# A nanobody against the copper resistance protein NlpE

An arginine on a loop of the target stood out in this site, because the starting nanobody met its positive charge with a cluster of acidic side chains. The target was the copper resistance protein NlpE from Uruburuella, possibly just one domain of it. All the structures and binding effects here were computed rather than measured, so they may be mistaken.

Target sequence: MSRFKTLFYPLAAAWALAACAAPSAPTAPVAPDMHNARISLDWAGTYQGTLPCASCSGIRTELILRDNGSYDLRETYLGNPQTAFEGRGTFSWNPAGDTVTLYRDGRSYFVGENHLIALDADGRRVEGALAEAYILQKTH

Starting nanobody: QVQLVESGGGLVQVGGSLRLSCVVSGSISKIYEIGWYRQAPGKRREMVADIGYNGEANYAGSVKGRFTISRDNAKKTSYLQMNNVKPEDTGVYYCRLRSFGDYWGQGTQVTVSS

Modelled complex:
């Protein structure tokens, strides 16, 4: 009953202290569930903005996300002539619960508080001076 | 810098078949949707078929069961297979591409004759 149990207590305490010392994650880590937009945000609603257009002066965009996993998308390609698109379907969440992908189009959006960020073809945020141009604001 | 070139149009007899191609060239990374539209003289341009990134196709009621749209993402090409053609299928057929923009081809003429 003597020495063997005493030796294990110090090792266990040292291990517990090492686990508590892991607060130094420097990069913006994905917090386990506290930042999951699917569970923690009021993401359902209507989002609007004018996105950059490679063939025109802008894409006036309205995207509706519904609680049932359906979407409606309306796009106006600003130019002369002006053209339009309307589409609907279902969207899915990524495993982290922070990104939605429109099933038919394959385009993706990061879900923030009261906004979406339209992602590039590789599912990444556009960085630099144009980053804010890819934001759709929640309107209701 | 992005161009859409339609080909495969021409004269076809009623009940015959024709295959249209749309080749996309230039700097484009992801194609959300490719569509085929047509315009007869004196009429507005109308959707014929479209196909999404996931391969899901939609058809106008007038062509459903007769036409088939497909896409080859590696070749950046869409095909419209037109079977059992009718006189009302006559018109100029346009390819439309949606990506980070909206792009149209110059069209290819299809003429259905008896």
């Amino acid at each position: 009953m003597s020495r063997f149990k005493t030796l294990f207590y110090p090792l266990a305490a040292a291990w517990a202290l090492a686990a508590c010392a892991a607060p130094s994650a420097p990069t913006a880590p994905v917090a386990p569930d506290m930042h999951n937009a699917r569970i923690s945000l009021d993401w359902a609603g209507t989002y609007q903005g004018t996105l950059p257009c490679a063939s025109c002066s802008g894409i006036r965009t309205e995207l509706i996300l519904r609680d049932n996993g359906s979407y409606d998308l309306r796009e106006t390609y600003l130019g002369n002539p002006q053209t339009a698109f309307e589409g609907r379907g279902t969207f899915s969440w990524n495993p982290a619960g922070d990104t939605v992908t429109l099933y038919r189009d394959g385009r993706s959006y990061f879900v923030g508080e009261n906004h979406l960020i339209a992602l590039d073809a590789d599912g990444r945020r556009v960085e630099g001076a144009l980053a804010e141009a890819y934001i759709l604001q929640k309107t209701h | 810098q992005v161009q859409l070139v339609e080909s495969g149009g021409g004269l076809v007899q009623v009940g015959g078949s024709l295959r249209l191609s749309c080749v996309v060239s230039g700097s484009i990374s992801k194609i959300y949707e490719i569509g085929w539209y047509r315009q007869a003289p004196g009429k507005r341009r109308e959707m014929v078929a479209d196909i999404g990134y996931n391969g899901e196709a939609n058809y106008a009621g007038s062509v459903k069961g007769r036409f088939t749209i497909s896409r080859d993402n590696a070749k950046k090409t869409s095909y419209l297979q037109m079977n059992n053609v009718k006189p009302e299928d006559t018109g100029v057929y346009y390819c439309r591409l949606r990506s980070f923009g909206d792009y149209w081809g110059q069209g290819t003429q299809v003429t259905v004759s008896s």

Numbering ran sequentially along each chain, without an antibody scheme. That arginine was target R104, and the binder's E33, D50 and E56 formed salt bridges with it. Nearby, the binder's CDR3 lay across target strands bearing E75, Y77, T83 and F85. Each design was made from the running best and compared with it.

## CDR1 and the flanking loops

We began with K30R in CDR1. The binder's lysine had hydrogen-bonded to the backbone of target G106 and rested against G106 and A121. Predicted binding was about the same, so the starting design remained the running best. The arginine bonded to the backbones of both residues, but binder R98 lost its salt bridge to target D105, and gains and losses may have cancelled.

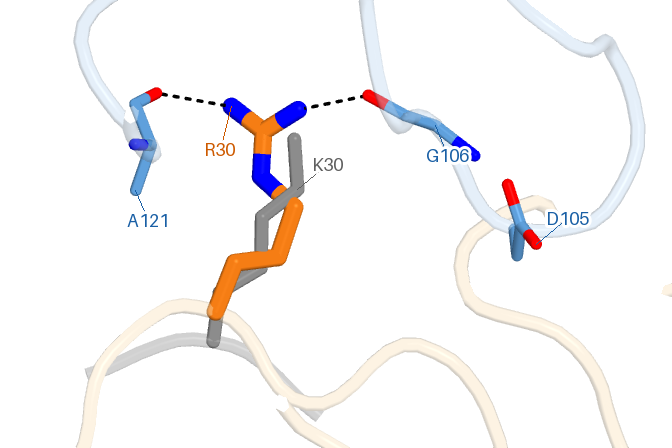
K30R near target D105, G106 and A121, with the old side chain gray, the new one orange and target residues blue, as in all close-ups. Each close-up shows one of several predicted models, with close polar atoms joined by dashes; some don't hold up in repeat predictions, and the text doesn't count them.

The next design combined Y53H, N54W and D102W. Binder Y53 and N54 had made backbone hydrogen bonds with target R104, while D102 had bonded to target S55 and T83 and leaned on Y77. This was expected to be a far weaker binder, with no reliable placement on the target. Tryptophans may have been too bulky for these small polar positions, though no single change could be blamed.

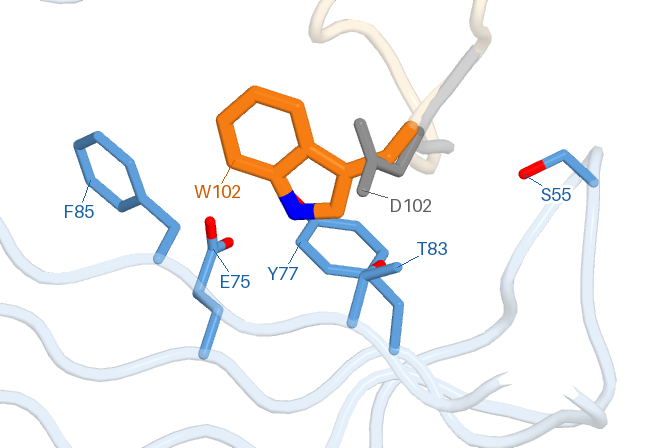
D102W laid onto the earlier pose, beside target S55, E75, Y77, T83 and F85.

Then came I31V, which removed a methyl group from a CDR1 residue with no lasting target contact. The predicted effect was positive, and this became the running best. The valine had no lasting contact either, but binder S29 now bonded to target D122, and Y32 settled against target G106 and A121. Some other contacts disappeared, including binder N54's backbone bond to target R104. Any benefit was presumably indirect, through the way the loop sat.

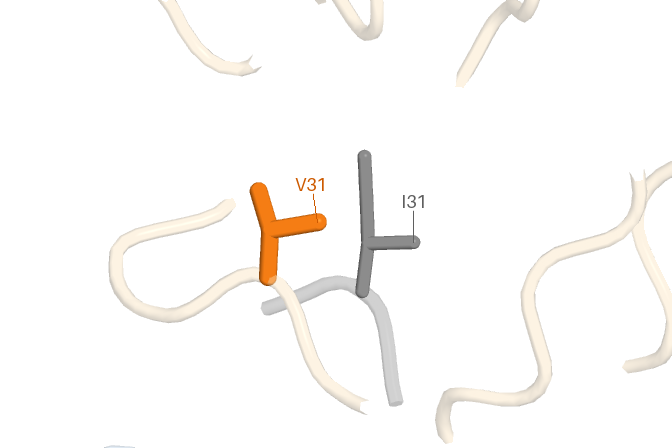
I31V, with no target residue close enough to draw.

## CDR2 and the strand face

In the running best, binder N54 lay against target Y103 and hydrogen-bonded to it. With N54V, predicted binding was much weaker, and the complex had no dependable arrangement. Valine's side chain cannot form hydrogen bonds, and its branching may also have strained the CDR2 turn.

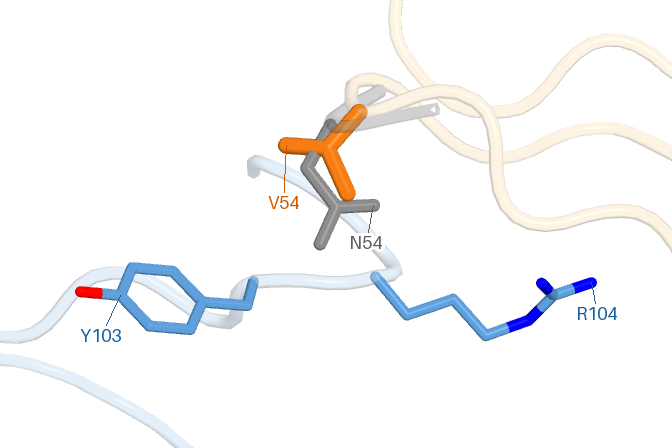
N54V beside target Y103 and R104.

Another design joined N54K with R96T and D102I. Besides N54's hold on target Y103, this involved binder R96, which bonded to the backbone of target A84 and lay on F85, and D102, with its bonds to target S55 and T83. The predicted effect was strongly negative. The lysine still touched Y103 but made no hydrogen bond, and the threonine had no persistent contact. The isoleucine lay against Y77, T83 and F85 without bonding to T83, and binder E56 lost its salt bridge to target R104. Added nonpolar contact apparently could not repay the polar losses.

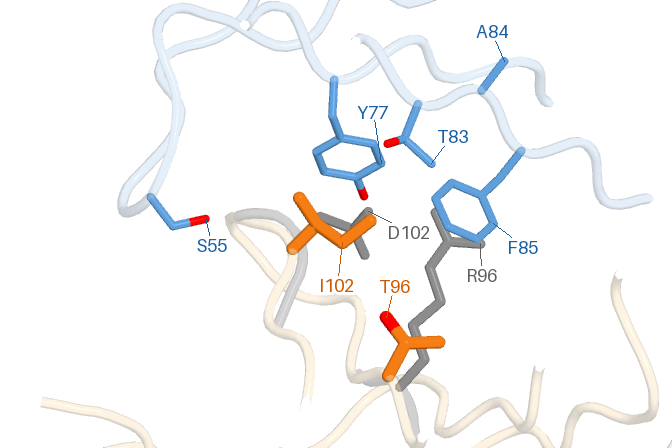
D102I and R96T among target S55, Y77, T83, A84 and F85.

Next we had E33W with A57T. Binder E33 had formed a salt bridge with target R104 and a backbone bond with D105, but also sat close to D105's negative charge. Binder A57 only grazed R104. The result was expected to be a stronger binder, and both changes were carried forward. The tryptophan rested on target F85, the threonine stayed peripheral, and binder R98 gained a hydrogen bond to target Y77. Aromatic packing and relief from charge repulsion plausibly outweighed the lost salt bridge, although neither change was tested alone.

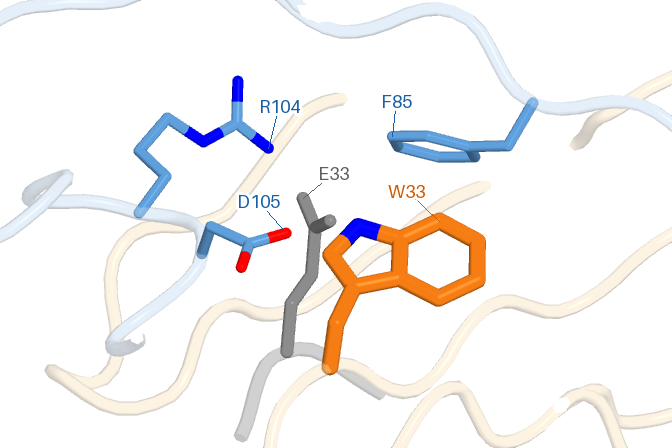
E33W beside target F85, R104 and D105.

## CDR3 along the strands

D102E lengthened the binder's acid, which had bonded to target S55 and T83 and touched Y77. Predicted binding was essentially unchanged, and the running best stood. Glutamate kept those contacts and also rested on T83, suggesting room for either length.

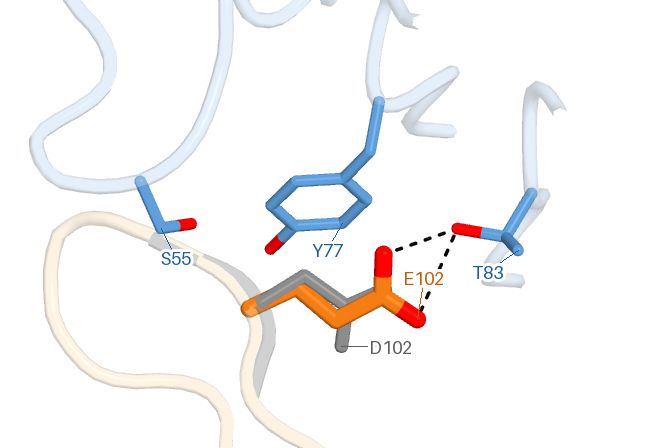
D102E near target S55, Y77 and T83, with the old binder laid onto the new pose.

The same D102E was then paired with S99N, at a binder position that had no consistent contact with the target. The predicted effect was again neutral, so neither change was kept. Glutamate behaved as before, and the asparagine found no partner, which probably explained why it mattered so little.

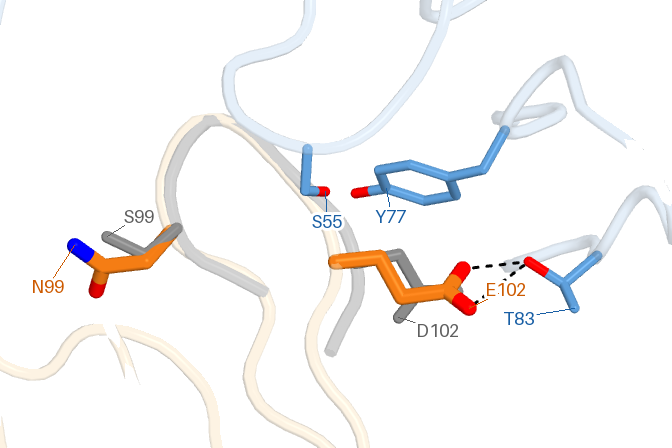
D102E and S99N, shown with target S55, Y77 and T83.

K30N and R98Y came together. Binder K30 had been bonding to the backbone of target A121. R98 had formed salt bridges with target E75 and D105, bonded to Y77 and lain on F85. Predicted binding was weaker, and the design was set aside. The nanobody took a different pose, with the asparagine near target A84, F85 and E86, and the tyrosine against R88 and R104. Tyrosine offers no positive charge to that acidic pair, which may have released the original pose, though K30N could have contributed.

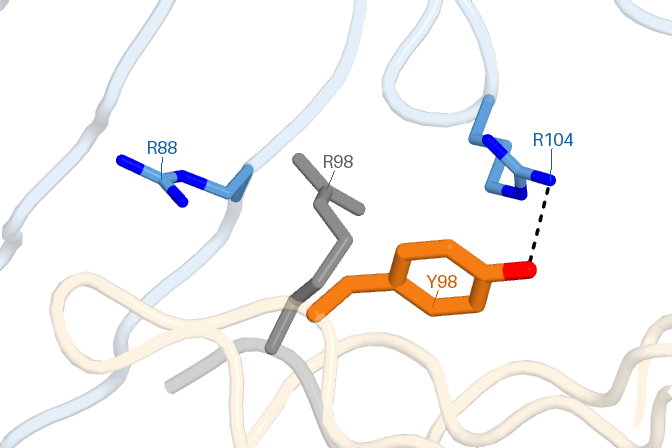
R98Y near target R88 and R104, with the old binder laid onto the new pose.

## The rim of the site

The following design carried K30R, N58D and D102E. Binder K30 had held target A121, N58 had only brushed target R104, and D102 had bonded to target S55 and T83. Here predicted binding was stronger, and all three changes entered the running best.

The arginine kept the A121 bond and added a salt bridge to target D122, while binder V31 now touched target G106 and A121. Glutamate preserved the contacts at 102, and D58 remained at the fringe of R104. K30R and D102E had each been neutral in earlier backgrounds, so the gain could have come from extra negative charge near R104, from the new salt bridge, or from the combination.

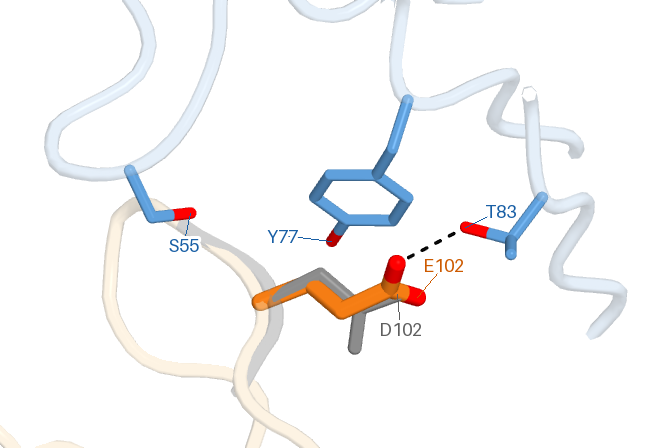
D102E beside target S55, Y77 and T83.

## The binder's arginines by target F85

R96L replaced the binder arginine that bonded to the backbone of target A84 and lay against F85. On its own, it made for a much weaker predicted binder, with no trustworthy pose. Leucine can pack against an aromatic ring, but it is shorter and its side chain donates no hydrogen bond. Like the earlier threonine, it probably could not replace arginine's reach to that backbone.

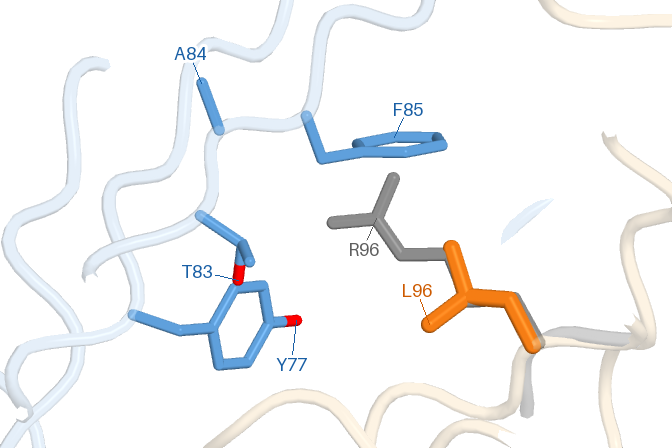
R96L laid onto the earlier pose, near target Y77, T83, A84 and F85.

E56S, R96K and R98W then arrived in one design. Binder E56 had touched target Y103 and formed a salt bridge with R104, R96 had held target A84, and R98 had paired with target E75 and D105. The predicted effect was sharply negative, and no convincing complex emerged. Charge pairing was removed on both sides of the interface, a likely cause, so this said little about whether lysine alone could serve at 96.

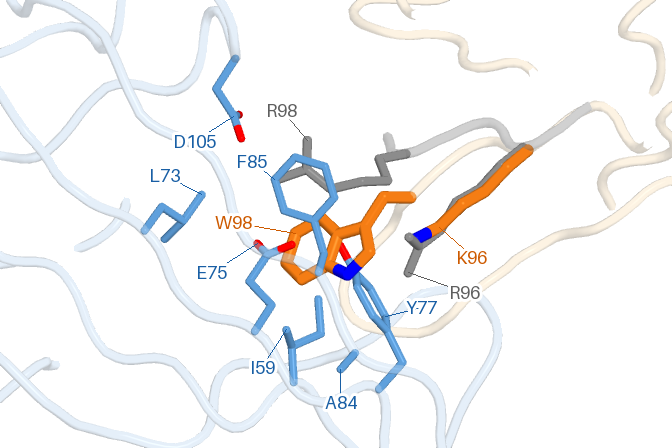
R98W and R96K laid onto the earlier pose, among target I59, L73, E75, Y77, A84, F85 and D105.

## Around the target's R104 loop

G52I put a side chain on a binder glycine that had made only glancing contact with target R104. Predicted binding was far weaker, and the nanobody could not be placed with confidence. The glycine's sparse contacts did not explain this. It may have left necessary space beside the target loop, or allowed a backbone shape that isoleucine resists.

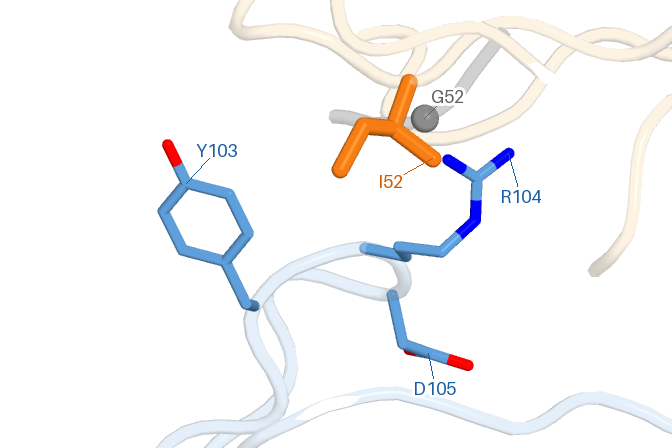
G52I laid onto the earlier pose, near target Y103, R104 and D105.

D50T was tried with N54G. Binder D50 had formed a salt bridge with target R104, and N54 had rested on target Y103 and bonded to its backbone. This design was expected to bind much more weakly, and its pose was uncertain. Threonine lacks the charge and glycine lacks the amide, so either loss could have loosened CDR2's grip.

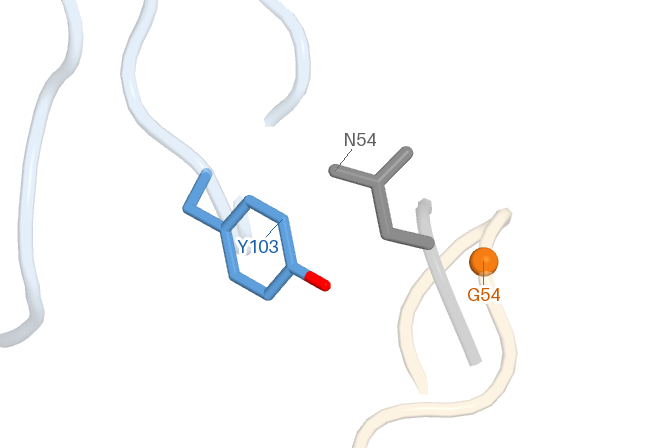
N54G laid onto the earlier pose, beside target Y103.

## The acidic pair and the CDR2 turn

R98T came with E102D, a return to aspartate. Binder R98 had bridged target E75 and D105, and E102 had bonded to target S55 and T83. Predicted binding was considerably weaker, with no well-defined pose. Because aspartate had served about equally well earlier, the likelier cause was R98T, which left a short, neutral side chain facing the target's acids.

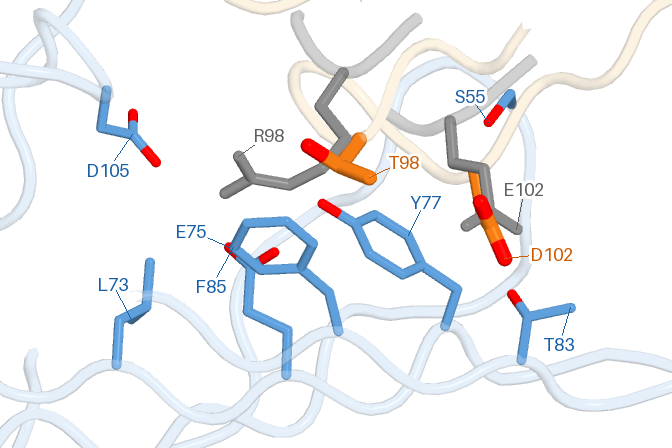
R98T and E102D laid onto the earlier pose, among target S55, L73, E75, Y77, T83, F85 and D105.

Back in CDR2, a design combined Y53Q, N54Y and T57D. Binder Y53 had made a backbone bond with target R104 and covered D105 and G106. N54 had held target Y103, and T57 had scarcely reached R104. The predicted effect was heavily negative, and no credible binding arrangement was found. Losing the ring at 53 or crowding position 54 could each have disturbed the turn, but their effects could not be separated.

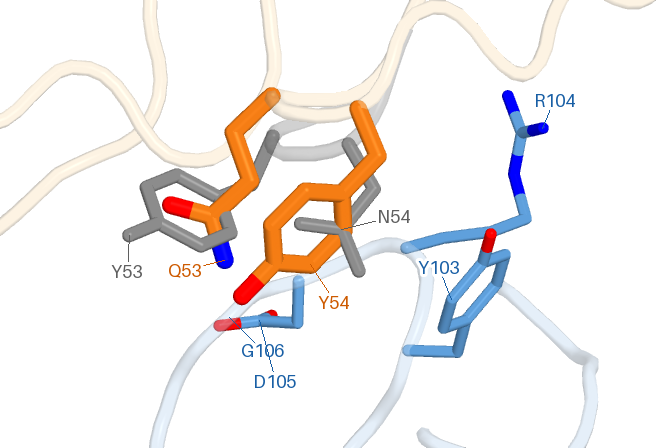
Y53Q and N54Y laid onto the earlier pose, near target Y103, R104, D105 and G106.

N54Q added a single methylene to the binder asparagine that bonded to the backbone of target Y103. It was expected to be a far weaker binder, and the running best stayed. Glutamine still touched Y103 but lost the hydrogen bond, and binder E56 lost both its backbone bond and its salt bridge to target R104. The position seemed to need an amide at just asparagine's length, consistent with every other substitution tried there.

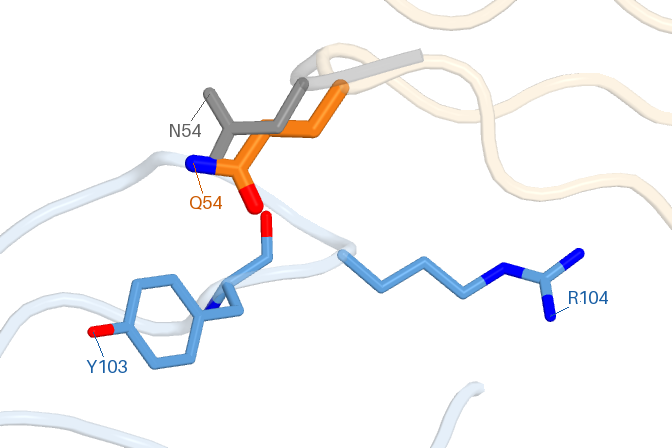
N54Q beside target Y103 and R104.

## What the target wanted from a binder

The best design overall carried K30R, I31V, E33W, A57T, N58D and D102E. Its predicted binding was much stronger than that of the starting nanobody, and its interface was modelled with confidence.

Final nanobody: QVQLVESGGGLVQVGGSLRLSCVVSGSISRVYWIGWYRQAPGKRREMVADIGYNGETDYAGSVKGRFTISRDNAKKTSYLQMNNVKPEDTGVYYCRLRSFGEYWGQGTQVTVSS

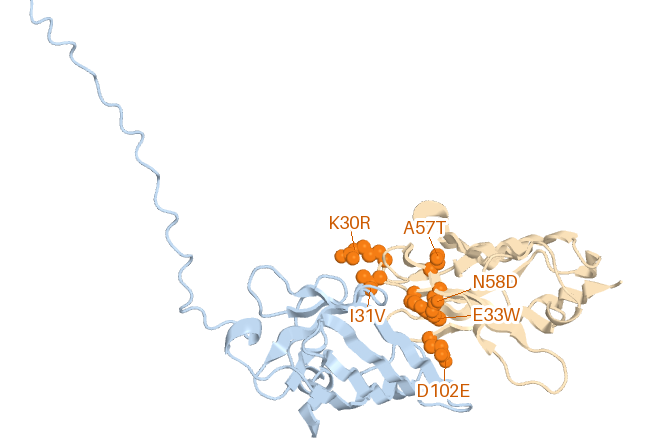
The whole final complex, with the target pale blue, the binder pale orange and side chains that differ from the start as orange spheres.

Around target R104, the predictions favored binder acids at 50 and 56 and a tyrosine at 53, although these were only altered in combination. The evidence was more direct for glycine at 52 and for asparagine at 54, which bonded to the backbone of target Y103.

On the strand face, they favored binder R96 reaching the backbone of target A84, and R98 pairing with target E75 and D105. Binder W33 joined both on target F85, and either acid suited binder position 102 beside target S55 and T83. At the rim, the favored design had a small valine at 31, R30 meeting target D122, and F100 resting on target R107, D120 and A121.

The predictions argued against bulk at binder position 52, against replacing N54 even with glutamine, and against trading the CDR3 arginines for neutral side chains. They also disfavored designs that stripped acidic partners from target R104, except the one that replaced E33, the acid sitting close to the like charge of target D105.